A tyrosine on one strand of the target sits in the middle of this site, with side chains from the binder's first and second helices gathered around it. The target is a bacterial [ribosomal protein bS18]-alanine N-acetyltransferase, and the binder is a 73-residue minibinder. Every structure and every effect on binding described here is computed, not measured.

Target sequence: MARLEQRCFPHDAWSEETFWAELAQRPRRSYWVAVDDARDGGEVVGYAGLDVAGDLADVMTVAVDPRRRGSGLGTRLLETMHGRAEGAGARAVLLEVRADNHGARSLYAGLGYQVVRVRPGYYRSTGSAPPVDALVMRKELVGP

Starting binder: SSLLERAIRFLLENYKKSPGSSPPHRRGISELIAELFRRAKEKGEASPELVAAVKEFVQAVKDAGGPDYSYLF

Predicted structure:
């Protein structure tokens, strides 16, 4: 199970970037829920999940509400995961992304991820559309 | 509705929209849903509609060969 962590600011004044939740059941896996509390009660705008296994960490999931894309929230979630991975002793972070997801690929490349493996036709398609490759991307974490 | 209920509903919607996601991605979402729901029940914040939605989700995960979250009920 993952670790759930909620960050609250005084007076419950939350922004799209300021609230994370991580399940605290297994130290190896960490999850966050991003909440924008510009309104009473807050609005969930994203989530992330990380699995750290020895020297490697895997981004299991990262998602941002489409209405909040371009706001820097994806970058903030990824940077939070990178800090967790470094703190747990990982030397690299891996993720998988559809080859046709150019927005996500650009985001990851800007954060220091590089393609290290292509899984041909990993994502099946219906009808006449061709299958889509999965890209395995890797980021080296800065050592001491 | 509570923050926990809203978070669970957001995750359920994303799970439904991502049937082609990798197994680690789907397992990650499902684990998060299960833990948040457990907490919502502990706090008395799980509406009957939410309970029904999570039951469907639990069965769908089990049918797909994933973990059995029936202990939540």
């Amino acid at each position: 199970m993952a670790r759930l962590e909620q960050r609250c600011f005084p007076h419950d004044a939350w922004s799209e970037e300021t609230f994370w939740a991580e399940l605290a059941q297994r130290p190896r896996r960490s999850y966050w829920v991003a909440v924008d509390d510009a309104r009473d009660g807050g609005e969930v705008v994203g989530y992330a999940g990380l699995d750290v296994a020895g020297d490697l960490a895997d981004v299991m999931t990262v998602a941002v509400d489409p209405r909040r894309r371009g706001s820097g929230l994806g970058t903030r979630l990824l940077e939070t995961m990178h800090g967790r991975a470094e703190g747990a002793g990982a030397r690299a972070v891996l993720l998988e992304v559809r080859a046709d997801n150019h927005g996500a690929r650009s985001l990851y490349a800007g954060l220091g991820y590089q393609v290290v493996r292509v899984r041909p036709g990993y994502y099946r398609s219906t009808g006449s559309a061709p299958p889509v490759d999965a890209l395995v991307m890797r980021k080296e974490l800065v050592g001491p | 509705s509570s923050l926990l209920e809203r978070a669970i509903r957001f995750l359920l919607e994303n799970y439904k929209k991502s049937p082609g996601s990798s197994p680690p991605h789907r397992r990650g979402i499902s684990e998060l849903i299960a833990e948040l729901f457990r907490r919502a029940k502990e706090k008395g914040e799980a509406s009957p509609e939410l309970v029904a939605a999570v039951k469907e989700f639990v069965q769908a995960v089990k049918d797909a060969g994933g973990p059995d979250y029936s202990y939540l009920f």

That tyrosine is target Y47, and binder F10, L11, N14, I29 and L32 all start out against it. Each design below is made from the best one so far, the template, and compared with it. Mutations are always in the binder.

The first design is R39->E, on helix 2, where the arginine has no lasting contact with the target. Predicted binding is essentially unchanged, so the template stays. The glutamate forms a salt bridge with target R7 and the binder shifts its position. An exposed charge pair may gain little more than it costs in lost hydration.

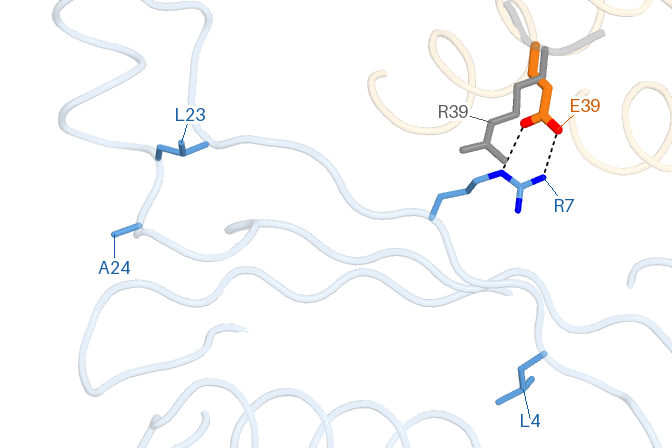
R39->E near target L4, R7, L23 and A24, with the old side chain in gray, the new one in orange and target residues in blue. Only one of the repeated predictions is pictured each time, with dashes for its possible hydrogen bonds; the description keeps to bonds found in a majority of the models.

R39->Y replaces the same unengaged arginine with an aromatic ring. Predicted affinity falls. The binder cannot be placed reliably on the target, so there are no contacts to explain the loss.

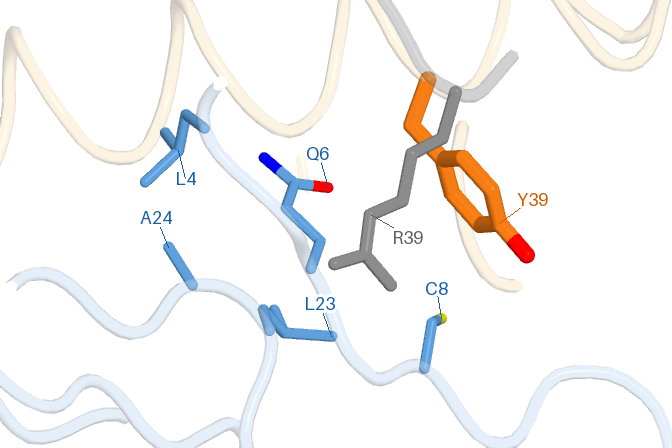
R39->Y with target L4, Q6, C8, L23 and A24.

E31->Y changes a helix 2 glutamate that lies against target R29, forms a salt bridge with it and hydrogen bonds to target Y31. Predicted binding is reduced. No dependable pose emerges, but a neutral tyrosine cannot keep the charge pair, which is a likely cause.

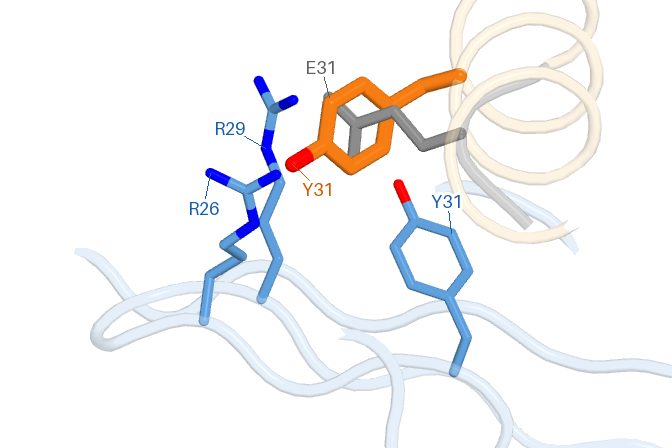
Binder E31->Y with target R26, R29 and Y31.

L11->F + L36->K alters both contact helices. Binder L11, on helix 1, rests on target Y47, while L36, on helix 2, only grazes target V33. Predicted affinity falls sharply, and the binder's placement becomes uncertain. The larger ring might crowd the interface, or the lysine might bring charge into nonpolar surroundings; this design cannot separate the two.

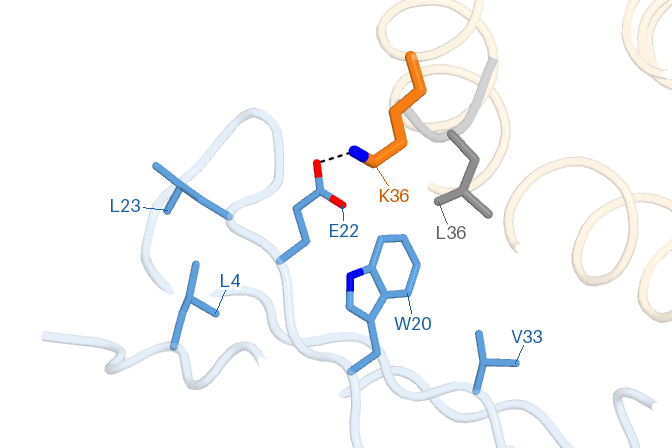
L36->K with target L4, W20, E22, L23 and V33.

L32->M swaps the helix 2 leucine that sits against target Y31 and Y47. Predicted binding is improved, and this becomes the template. Methionine touches the same tyrosines, so the gain probably comes from fit: an unbranched, flexible chain with a polarizable sulfur can settle against aromatic rings in ways leucine cannot.

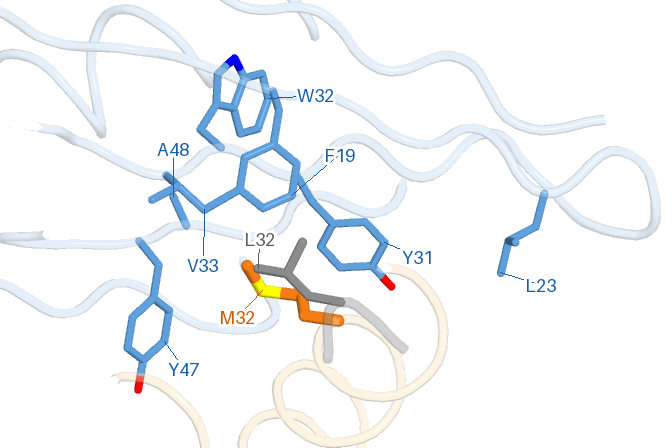
L32->M among target residues including Y31, V33 and Y47.

R6->F replaces a helix 1 arginine that hydrogen bonds to the backbone of target G41 and G42. The result is a large fall in predicted affinity, with no trustworthy pose. Phenylalanine has no side-chain donor to offer the backbone of this glycine loop, so helix 1 plausibly loses an anchor.

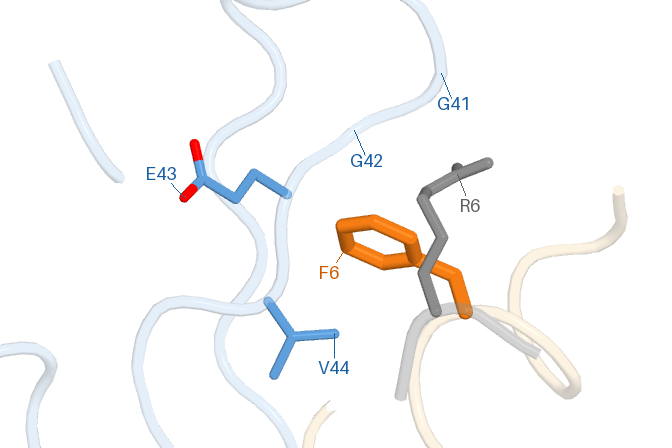
R6->F beside target G41, G42, E43 and V44.

L11->W + R39->F adds an aromatic residue to each contact helix. In the template, binder L11 leans on target Y47, and binder R39 brushes target A2, R3, L4 and A21. Predicted binding is greatly reduced, and the modelled complex is too uncertain to read. Tryptophan may be too large at 11, but an aromatic at 39 was already unfavorable in R39->Y, so either mutation could be responsible.

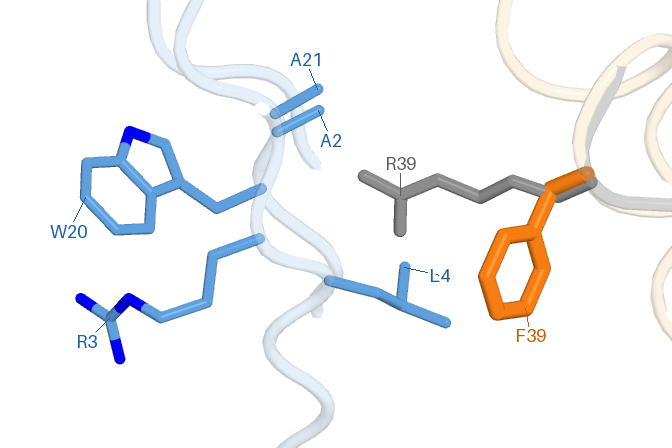
R39->F, with the variant laid onto the earlier design's pose, near target A2, R3, L4, W20 and A21.

P24->M sits near the start of helix 2, where the proline makes only glancing contact with target M60. Predicted affinity rises, and M24 joins M32 in the template. The pose adjusts, and the methionine lies against target D58 and M60. Its longer side chain seems to cover strand surface that the compact proline ring could hardly reach.

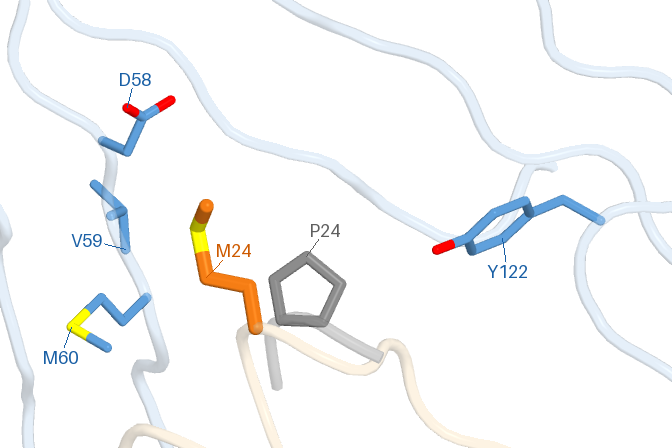
P24->M with target D58, V59, M60 and Y122.

E31->R reverses the charge of the binder glutamate that pairs with target R29 and both touches and hydrogen bonds to target Y31. Predicted affinity falls steeply. The new arginine ends up close to target R29, so repulsion probably replaces attraction. The binder also moves, and its R27 no longer sits near that same target arginine, but any relief is evidently too small to compensate. Together with E31->Y, this argues for an acid at binder position 31.

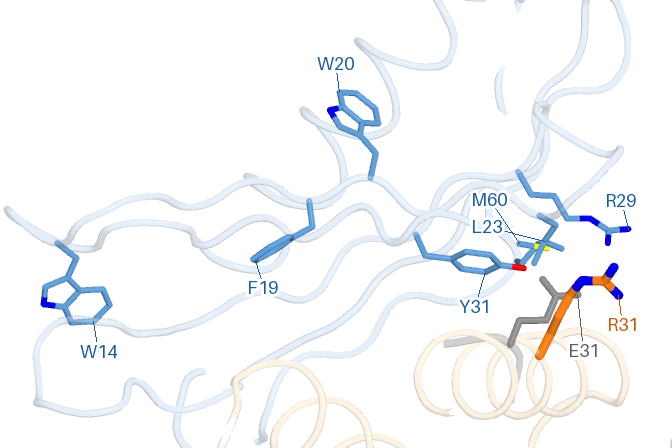
Binder E31->R among target residues including W20, L23, R29 and Y31.

E5->Q neutralizes a helix 1 glutamate that has no persistent partner on the target. Predicted binding is about the same, and the mutation is not kept. Glutamine finds no partner either, as expected for a position outside the interface.

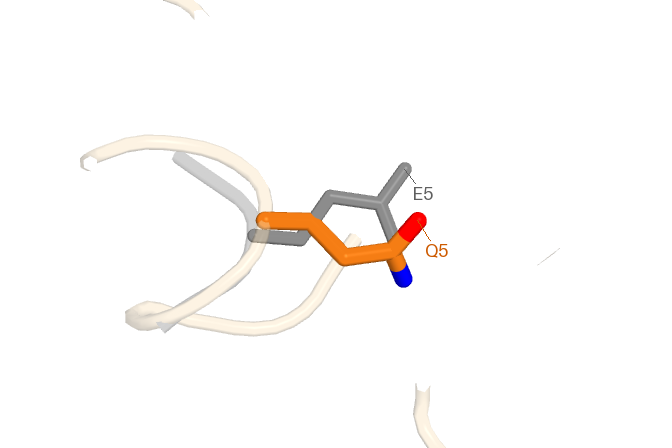
E5->Q, with no target residue near enough to draw.

L36->V + Y71->N shortens a helix 2 leucine, which in this template contacts target F9, and replaces a binder loop tyrosine that makes no regular target contact. Predicted binding is reduced. In a shifted pose, the valine meets target W20 and binder S22 picks up target Y123, while N71 stays unengaged. Valine's shorter reach and lower helix propensity could be the cause, though an effect of the loop mutation on the binder's own fold cannot be excluded.

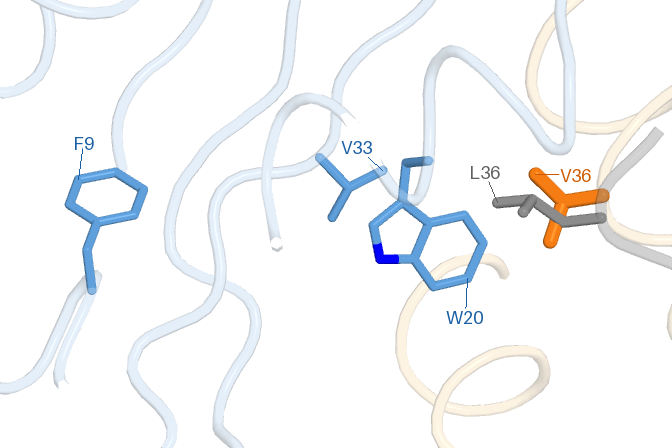
L36->V with target F9, W20 and V33.

E35->I changes a helix 2 glutamate that lies against target F9. Predicted binding is improved, so I35 is carried forward with M24 and M32. The isoleucine settles against target L23 and Y31. The glutamate had no salt bridge to justify its charge, and a hydrocarbon side chain likely suits these largely nonpolar neighbors better.

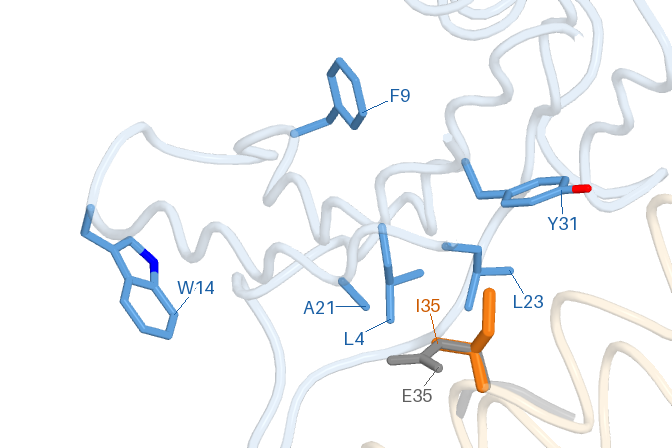
E35->I among target residues including F9, L23 and Y31.

L36->D puts an acid in place of the leucine, which now rests on target L4. Predicted affinity falls. The aspartate reaches target R7 and forms a salt bridge, but binder F10 loses its contact with target D65. The charge pair apparently does not repay the lost nonpolar packing, and aspartate is also a poor helix former.

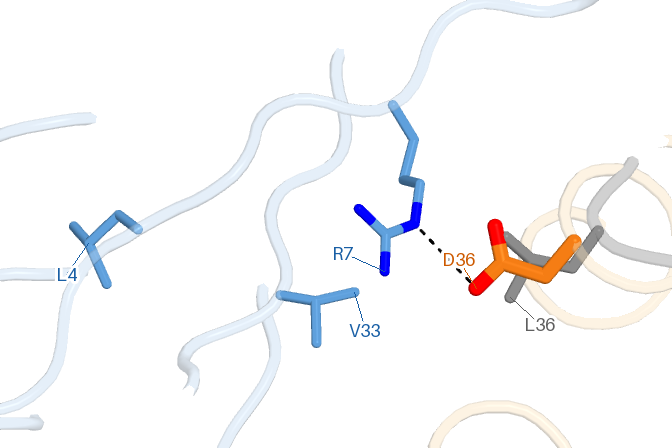
L36->D with target L4, R7 and V33.

V54->I slightly enlarges a helix 3 residue that does not engage the target. This leaves predicted binding effectively unchanged, and the template keeps its valine. The isoleucine also stays out of the interface, and the fold presumably tolerates so conservative a swap.

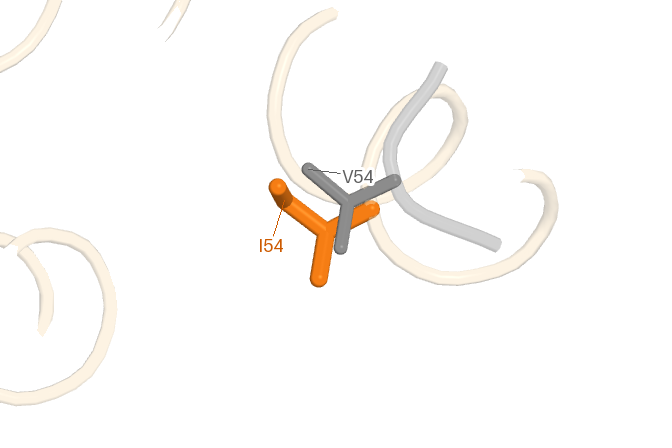
V54->I, with no target residue within drawing distance.

L11->F + R39->E combines two mutations seen earlier in other settings. Binder L11 touches target Y47, and R39 has no stable contact. Predicted affinity rises, and both mutations enter the template. The phenylalanine spans target V33 and Y47, and the glutamate forms a salt bridge with target R7. As the binder resettles, its L3 gains target G42, its R27 gains target M60, and its N14 trades packing on target Y47 for a hydrogen bond, while its F10 lets go of target G46 and D65.

Broader nonpolar coverage and the charge pair may both contribute, but neither mutation is tested alone on this template. R39->E by itself was neutral in the starting binder, and L11->F fared badly alongside L36->K, which suggests that the earlier loss came from the lysine or from the different background.

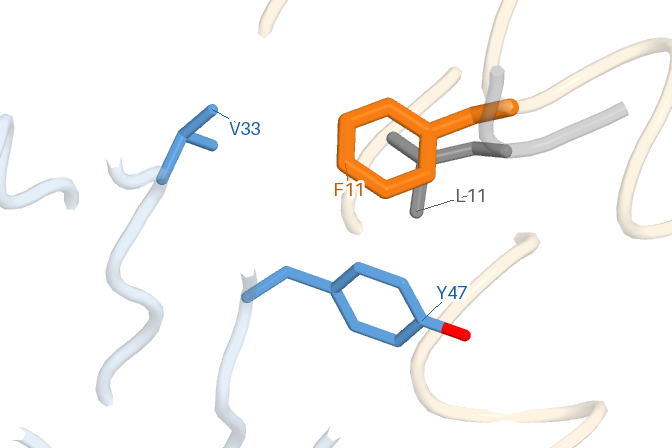
L11->F with target V33 and Y47.

G28->I adds a branched side chain to helix 2, where the glycine just skims target Y31 and M60. Predicted binding is reduced. The isoleucine does contact target Y31, M60 and T61, but binder M24 comes off target M60, and binder H25 loses both its backbone-to-backbone hydrogen bond with target M60 and its hydrogen bond to target T61. The added bulk seems to prop the helix away from the strand.

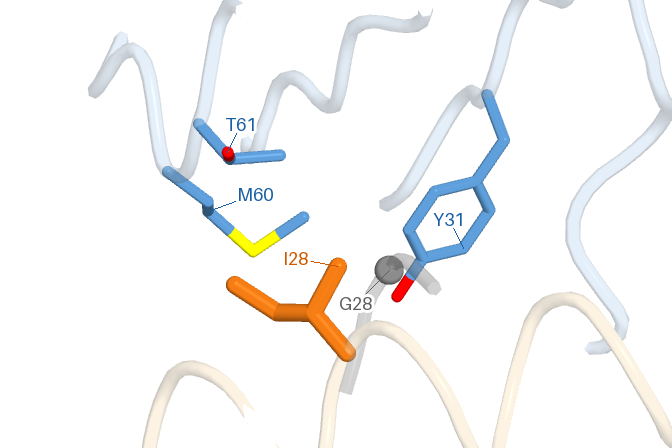
G28->I with target Y31, M60 and T61.

G28->Q + R38->K changes that same glycine, in light contact with target Y31 and M60, along with a helix 2 arginine that only just reaches target P10. Predicted affinity falls a long way, and no reliable binding position is found. Crowding at 28 would fit the isoleucine result, although the lysine's share is unknown.

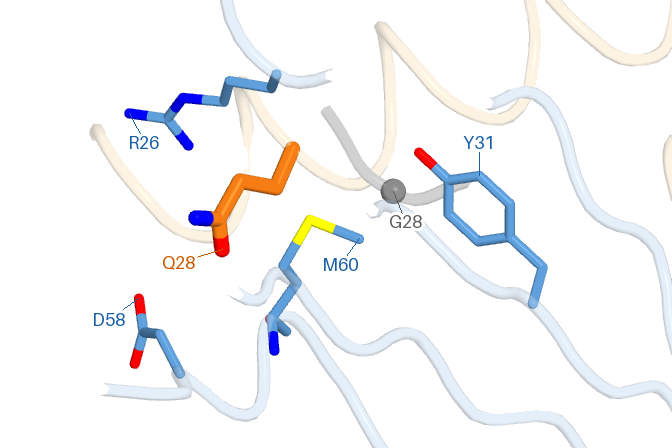
G28->Q with target R26, Y31, D58 and M60.

The best design overall carries L11->F + P24->M + L32->M + E35->I + R39->E. Its predicted binding is greatly improved over the start, and its interface is modelled with confidence.

Final binder: SSLLERAIRFFLENYKKSPGSSPMHRRGISEMIAILFREAKEKGEASPELVAAVKEFVQAVKDAGGPDYSYLF

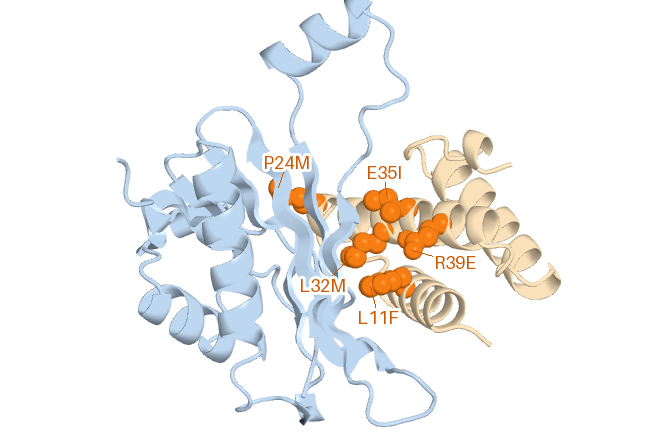
The whole final complex, with the target in pale blue, the binder in pale orange and the side chains that differ from the start as orange spheres.

What the predictions favor against this target is a nonpolar core around target Y47 and Y31, bordered by specific polar contacts. Binder F10, F11, H25, I29 and M32 surround target Y47, and binder N14 hydrogen bonds to it. Flexible methionine is preferred to leucine at 32, and to proline at 24, where it reaches target D58 and M60. Position 35 does better with a hydrophobic residue, which in the final complex lies against target R7 and Y31, while binder L3 covers target V35 and G42.

Around that core, the predictions favor a hydrogen bond donor such as arginine at binder position 6, facing the backbone of target G41 and G42, and an acid at binder position 31, facing target R29 and Y31. Glycine at 28 appears to leave room for binder H25 to hydrogen bond with target M60 and T61. Glutamate at 39 pairs with target R7, though it shows a gain only in the design that also brings in F11.

The things to avoid are an aromatic at binder position 6 or 39, loss or reversal of the charge at 31, and bulk at 28. Leucine is the safest choice at 36, since every design that replaces it has reduced predicted binding, and tryptophan at 11 is suspect, though never tested alone. Conservative mutations at 5 and 54 make little difference. Judge any new contact by what it displaces: both D36 and I28 gain contacts of their own while predicted affinity falls.